# Mutations at the interface of a nanobody with a PilZ domain-containing protein

The target was a PilZ domain-containing protein from Nitrospirota.

Target sequence: MPEGKKVRIRVKTVNCTYVGDFLIPPMRNRVSDAINEEQRLFISLTDVLINDKDKADFVAINKNLIESIAQL

Starting nanobody (VHH), numbered sequentially: QWQLVESGGGLVQAGGSLRLSCTASGFTISNFVMGWYRQTAGNEREWVAFIINSRATIYADSVKGRFTISRDNAKNTVYLQMNSLKPEDTAVYYCAAITVAPGRQRAYWGQGTPVTVSS

Here is the predicted structure of the unmutated complex.
């Protein structure tokens, strides 16, 4: 599989709307190898447009704040 | 020990349906993005679907409209409902838990469940 596959998505939260790339993780690790736990409550987007206006290279969004997602 | 156990695979005729299940032990699935991947006979590995929370899912173009990912947090289980199956869907299907860090995401996958779709 190609490395760095991504899907452009629009993420609506209570506070604002993000449009950005969700990086598709490659199949590399077995679950038995222990799972890093500190960042699992978030998703990460790159090349982000916030409220259709402000640009950011990277945003982490708390999964619990997400109200909807649309694939673009 | 953390485990993901997939089940529900098998042989099905084209046009048919299967429901895959994935039960986690050792961790709580609601704390993760959960997903399904598949690996075909040609050793191609591809993503199928992710569930970020109960209101937010994404699908690969090849399965959109035919497959539905869902979760039941009380059973610590993720599902993949596969409808209108095609021979091209023949693969080993893997459940995965996704972790996120700045600049990287990682998929931790289970043992897999084979699905064969006959013409």
């Amino acid at each position: 599989m190609p490395e760095g596959k991504k899907v452009r998505i629009r993420v609506k939260t209570v506070n604002c709307t993000y449009v950005g790339d969700f990086l598709i993780p490659p199949m590399r690790n077995r679950v038995s190898d222990a799972i890093n736990e500190e960042q699992r409550l978030f998703i990460s987007l790159t090349d982000v447009l916030i409220n259709d206006k402000d640009k950011a290279d990277f945003v982490a969004i708390n999964k619990n704040l997400i109200e909807s997602i649309a694939q673009l | 020990q953390w485990q993901l156990v997939e089940s529900g695979g098998g042989l099905v005729q084209a046009g048919g349906s299967l429901r895959l299940s994935c039960t986690a032990s050792g961790f709580t699935i609601s704390n993760f993005v959960m997903g399904w991947y598949r690996q075909t006979a040609g050793n191609e590995r591809e993503w199928v679907a992710f569930i970020i929370n109960s209101r937010a899912t994404i699908y690969a173009d090849s399965v959109k409209g035919r497959f539905t990912i869902s979760r039941d947090n009380a059973k610590n289980t993720v599902y993949l409902q596969m409808n209108s199956l095609k021979p091209e869907d023949t693969a080993v299907y893997y459940c995965a838990a996704i972790t996120v860090a700045p600049g990287r995401q990682r998929a931790y996958w289970g043992q897999g469940t084979p699905v064969t779709v006959s013409s």

Every effect reported here rests on computed assessment of a predicted structure, and neither structures nor outcomes were measured.

## The CDR2 edge and the CDR1 and CDR3 loops

In I58H/Q105V, the binder gave up Ile58, which lay against target Phe22 and Gln71, and Gln105, which touched target Pro25 and hydrogen-bonded to the Leu23 backbone. Computed binding went down, and the starting design remained the template. No reliable pose emerged to show why.

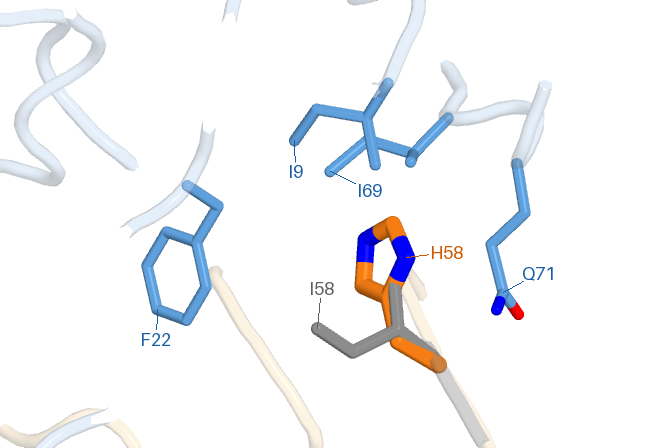
I58H overlaid on the template pose near target Phe22 and Gln71, with the old side chain gray, the new one orange and target residues blue. In every panel, a dashed line is a polar contact in that particular model; the discussion ignores those that don't recur across predictions.

N31D/V100F replaced Asn31, which contacted target Arg40 and Lys63, and Val100, which met target Gln39, Phe42 and Ile43. The predicted effect was positive, and this variant became the template. Asp31 stayed against target Arg40, while Phe100 rested on target Phe42. Charge complementarity, aromatic packing or both may have helped.

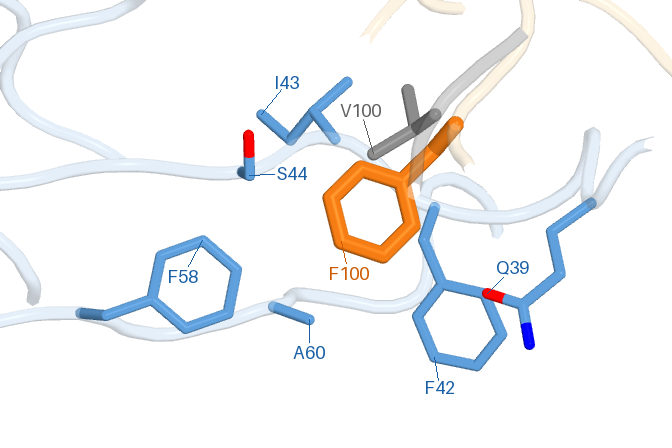
V100F beside target Gln39, Phe42 and Ile43.

F32Y/I58L altered Phe32, next to target Ile35 and Arg40, and Ile58, next to target Phe22 and Gln71. Computed binding was essentially unchanged, so the template was kept. Leu58 retained both partners, as might be expected of a similar aliphatic residue, whereas Tyr32 retained only target Arg40.

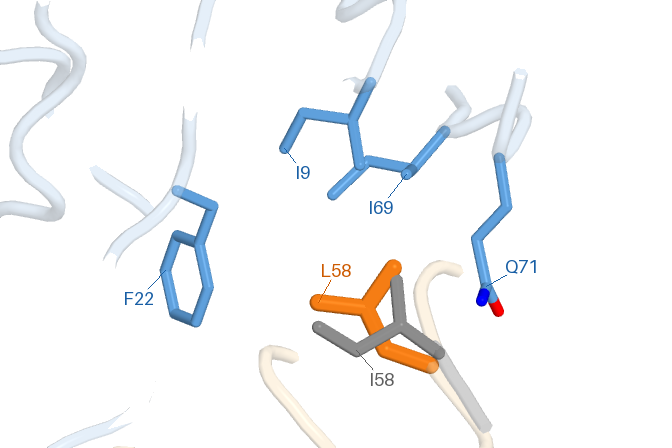
I58L beside target Phe22, Ile69 and Gln71.

I52D/I58Y/P102H/Q105Y spanned two loops. In CDR2, Ile52 had touched target Ile43 and Ile69, and Ile58 target Phe22 and Gln71; in CDR3, Pro102 and Gln105 had met target Gln39 and Pro25, respectively. The variant was a much poorer predicted binder and could not be placed with confidence. Putting a carboxylate among isoleucines was one plausible cost.

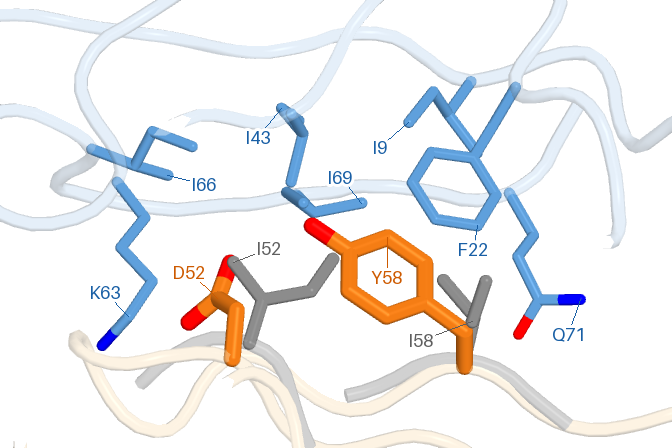
I58Y and I52D overlaid on the template pose near target Phe22, Ile43 and Ile69.

F32Y/I98L changed Phe32, still against target Ile35 and Arg40, and CDR3 Ile98, against target Pro25. Computed binding went up, and both mutations were carried forward. Both positions kept their partners, Tyr32 added a hydrogen bond to the target Ile35 backbone, and the Phe100 backbone gained one to target Ser44. These bonds may explain the gain, although F32Y had brought none when paired with I58L.

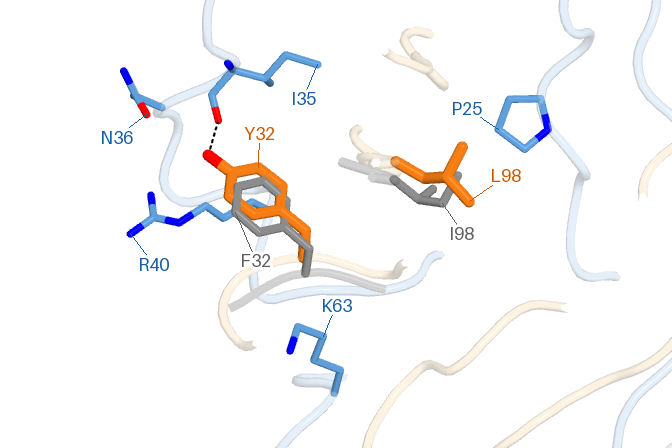
F32Y and I98L with target Pro25, Ile35 and Arg40.

## Around binder Ile52

Y32T/F50I/I52Y/A56W removed the Tyr32 ring from target Ile35 and Arg40 and changed three CDR2 residues: Phe50 on target Phe22, Ile24 and Pro25, Ile52 on target Ile43 and Lys63, and Ala56 on target Ile69. The predicted effect was strongly negative. No dependable pose was found, but losing two rings while adding bulk elsewhere may have spoiled the fit.

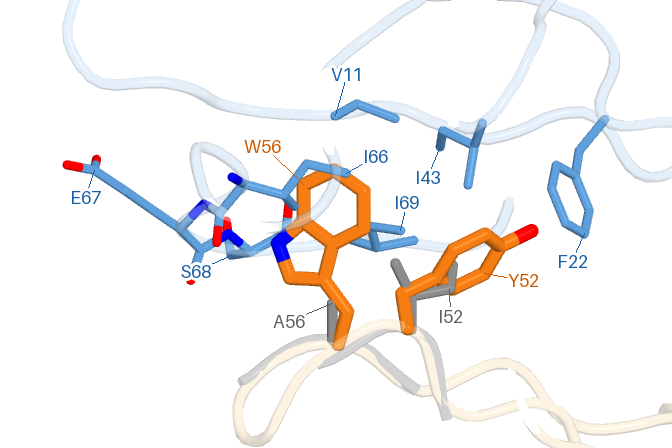
I52Y and A56W overlaid on the template pose near target Ile43 and Ile69.

I52E/T99I exchanged Ile52, beside target Ile43 and Lys63, and CDR3 Thr99, beside target Ile35 and Arg40. Computed binding fell sharply, leaving the pose uncertain. Despite the nearby lysine, glutamate may have been ill suited to this partly nonpolar site, and isoleucine also removed a hydroxyl at position 99.

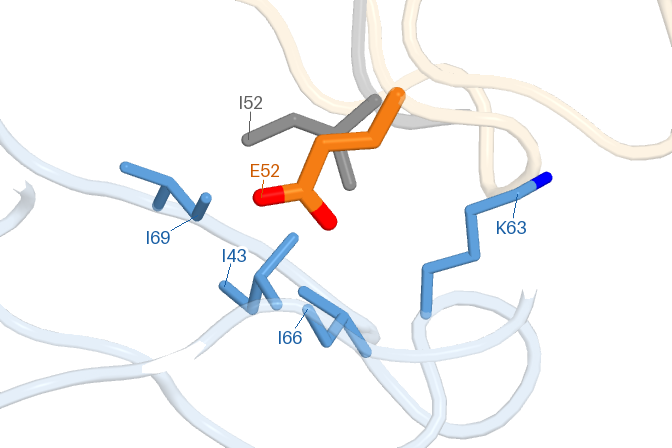
I52E overlaid on the template pose near target Ile43 and Lys63.

Y32W/I52V/N53D/R55Y involved the same Tyr32 and Ile52 contacts, plus two CDR2 residues hydrogen-bonded to the target backbone: Asn53 at Lys63 and Ile66, and Arg55 at Ile66. A far poorer predicted binder resulted, with no trustworthy placement. Aspartate lacks the amide donor of asparagine, so lost backbone bonding may have contributed.

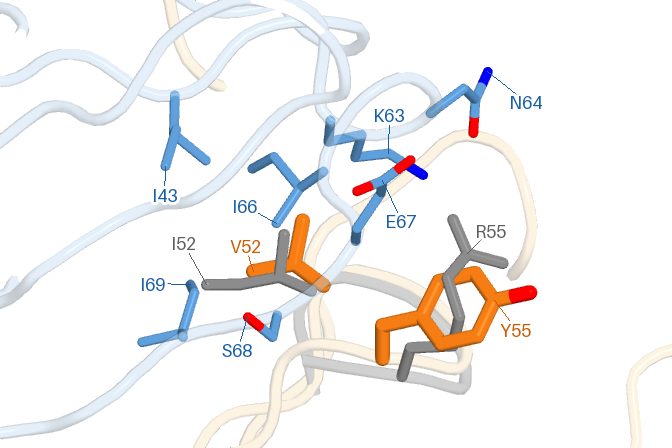
R55Y and I52V overlaid on the template pose near target Ile43, Ile66 and Glu67.

## The patches around target Arg40 and Phe22

D31W/I58N replaced Asp31, now salt-bridged to target Arg40, and Ile58, on target Phe22 and Gln71. Computed binding dropped steeply, and the complex was not confidently modelled. Removal of either the charge or the aliphatic contact could have been responsible.

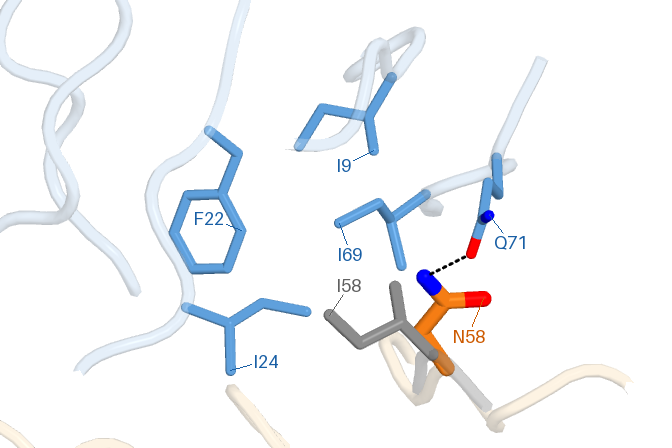
I58N with target Phe22, Ile69 and Gln71.

D31E/Y32F/T99R/Y108R changed three residues clustered at target Arg40, two of which also touched Ile35, along with CDR3 Tyr108, beside target Val31 and Ser32. The predicted effect was large and negative, with no credible pose. Arg99 may have been repelled by target Arg40, and Phe32 could not supply the tyrosine hydrogen bond.

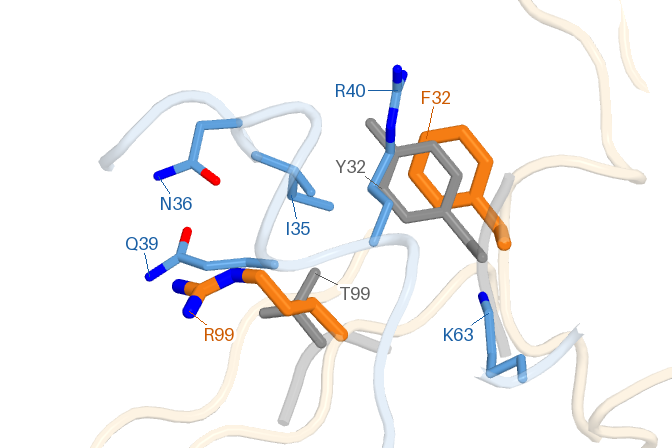
T99R and Y32F with target Ile35, Gln39 and Arg40.

V33I/I58L/T99S/P102F covered all three loops. Val33 had touched target Lys63, Ile58 target Phe22 and Gln71, Thr99 target Ile35 and Arg40, and Pro102 target Phe58. This variant was a better predicted binder and became the template.

Phe102 spread across target Gln39, Phe42, Phe58 and Ala60, and its backbone bonded to target Ser44. Ser99 hydrogen-bonded to target Glu37 and the Arg40 backbone, Leu58 additionally reached target Ile69, and Ile33 made only glancing contact. The added packing and polar bonds probably outweighed the loss of the Asp31 salt bridge, although no single mutation could be credited.

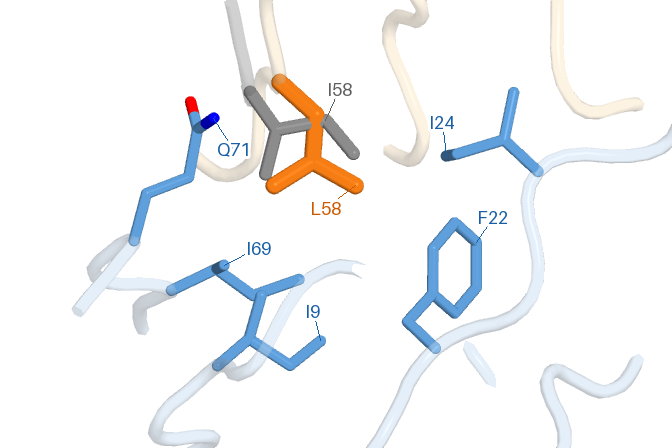
I58L among target Phe22, Ile69 and Gln71.

I33M/L98F altered Ile33, which grazed target Ile43 and Lys63, and Leu98, now against target Met27. Computed binding went down markedly. Met33 reached target Phe22, Phe98 met target Pro25 and the Asp31 salt bridge returned, but Ser99 lost both hydrogen bonds. The new side chains may have displaced CDR3.

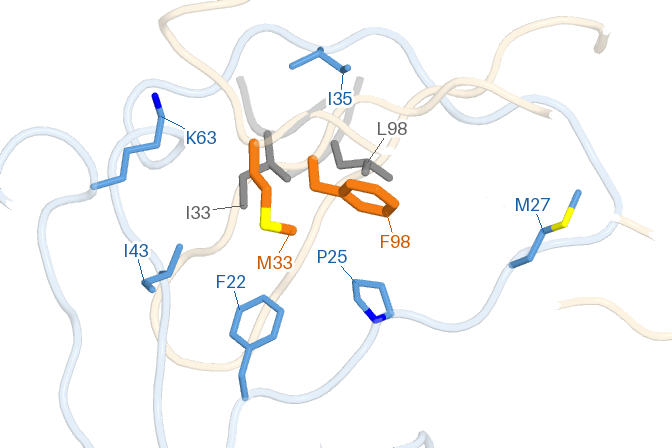
I33M and L98F with target Phe22, Pro25 and Met27.

## CDR2 and the length of CDR3

S54E changed a CDR2 serine that had no persistent target contact. The predicted effect was positive, and the mutation joined the template. Glu54 likewise found no steady partner, and hydrogen bonds from Ser99 to target Arg40 and from Phe102 to target Ser44 disappeared. The contacts did not explain the gain.

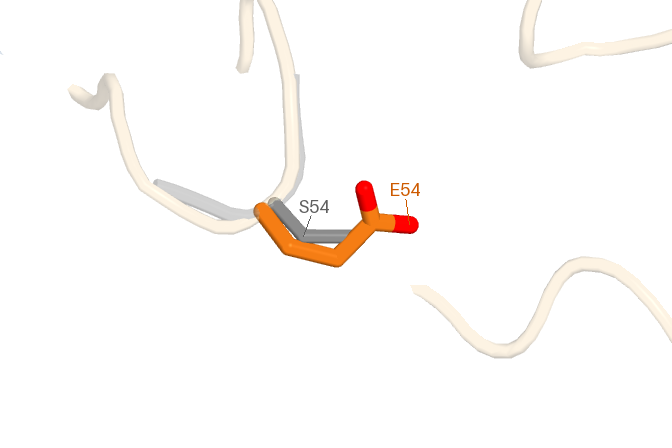
S54E, with no target residue near enough to draw.

L58I/F100V/F102P/Q105D restored three starting residues and introduced an aspartate. Leu58 had touched target Phe22, Ile69 and Gln71, Phe100 target Phe22, Pro25 and Met27, Phe102 the target Phe42 and Phe58 patch, and Gln105 target Pro25 and Met27. The variant was a much poorer predicted binder. Pro102 kept only target Phe58, Ile58 traded target Ile69 for Ile24, and Val100 and Asp105 traded target Met27 for Leu23. Reduced aromatic coverage was a likely contributor.

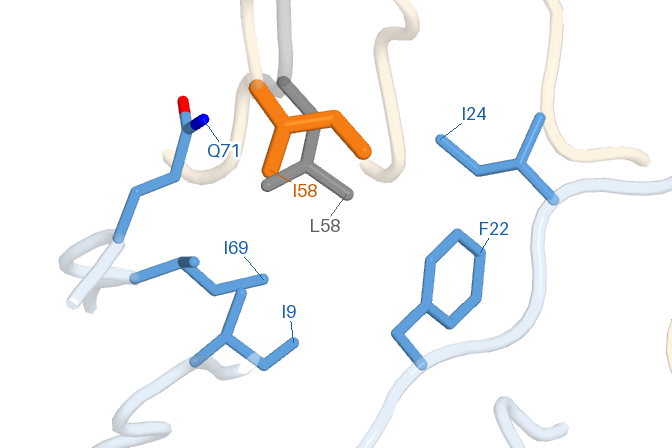
L58I beside target Phe22, Ile24 and Gln71.

L58H/A101Q replaced Leu58, on target Phe22, Ile69 and Gln71, and Ala101, on target Phe42 and Ile43. Computed binding declined greatly, and no reliable pose remained. Both mutations brought polar groups to nonpolar surfaces, and glutamine may also have been too large.

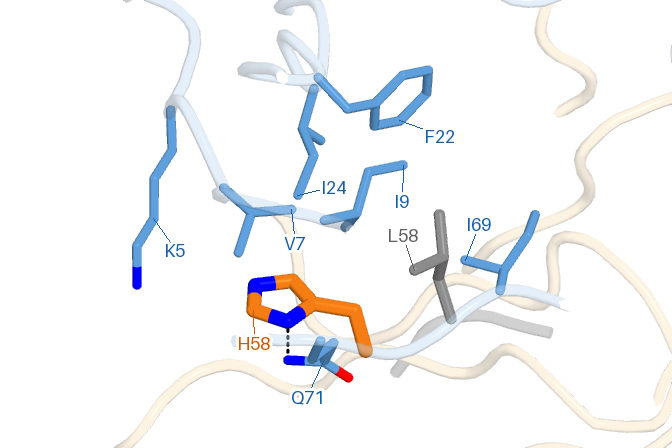
L58H overlaid on the template pose near target Phe22, Ile24 and Ile69.

Y59E/Y108R exchanged Tyr59, whose backbone bonded to target Gln71, and Tyr108, which lay on target Ser32 and Asp33. The predicted effect was strongly negative. Glu59 preserved the backbone bond, but Arg108 scarcely reached its neighbours, and Tyr32 switched its hydrogen bond from target Ile35 to Arg40. Loss of ring packing at position 108 may have mattered, though neither mutation was tested alone.

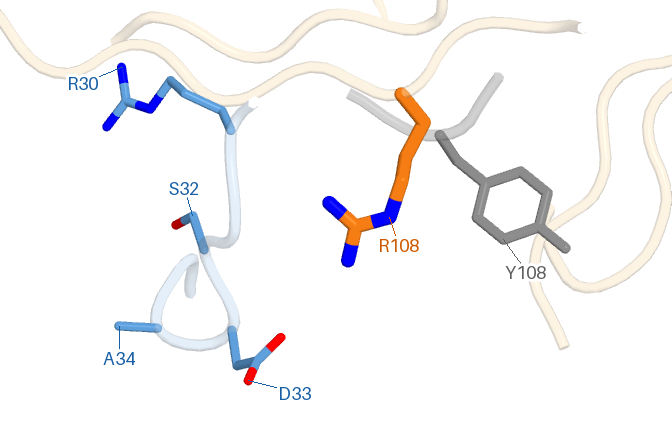
Y108R near target Arg30, Ser32 and Asp33.

## The whole interface

The best design carried N31D/F32Y/V33I/S54E/I58L/I98L/T99S/V100F/P102F. It was a far better predicted binder than the starting nanobody, with an interface modelled at moderate confidence.

Final sequence: QWQLVESGGGLVQAGGSLRLSCTASGFTISDYIMGWYRQTAGNEREWVAFIINERATLYADSVKGRFTISRDNAKNTVYLQMNSLKPEDTAVYYCAALSFAFGRQRAYWGQGTPVTVSS

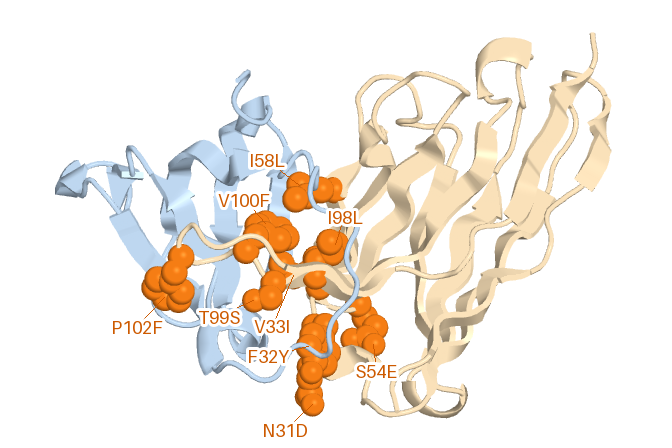
The final complex, with the target pale blue, the binder pale orange and side chains differing from the start as orange spheres.

The predictions favored nonpolar coverage by CDR3: Phe100 over target Phe22, Pro25 and Met27, Leu98 beside it, and a small Ala101 and aromatic Phe102 around target Phe42. In CDR2 they favored aliphatic residues, with Ile52 against target Ile43 and leucine or isoleucine at position 58 against target Phe22. Hydrogen bonds complemented this packing, from Tyr32, Asn53 and Arg55 to the target backbone and from Ser99 to target Glu37. Glu54 was favored for no evident structural reason.

The changes to avoid, by these predictions, were acidic or bulky residues at binder position 52, polar or aromatic ones at 58, methionine at 33 paired with phenylalanine at 98, and arginine in place of Tyr108. Because only S54E was tested alone, the other preferences were inferred from combinations.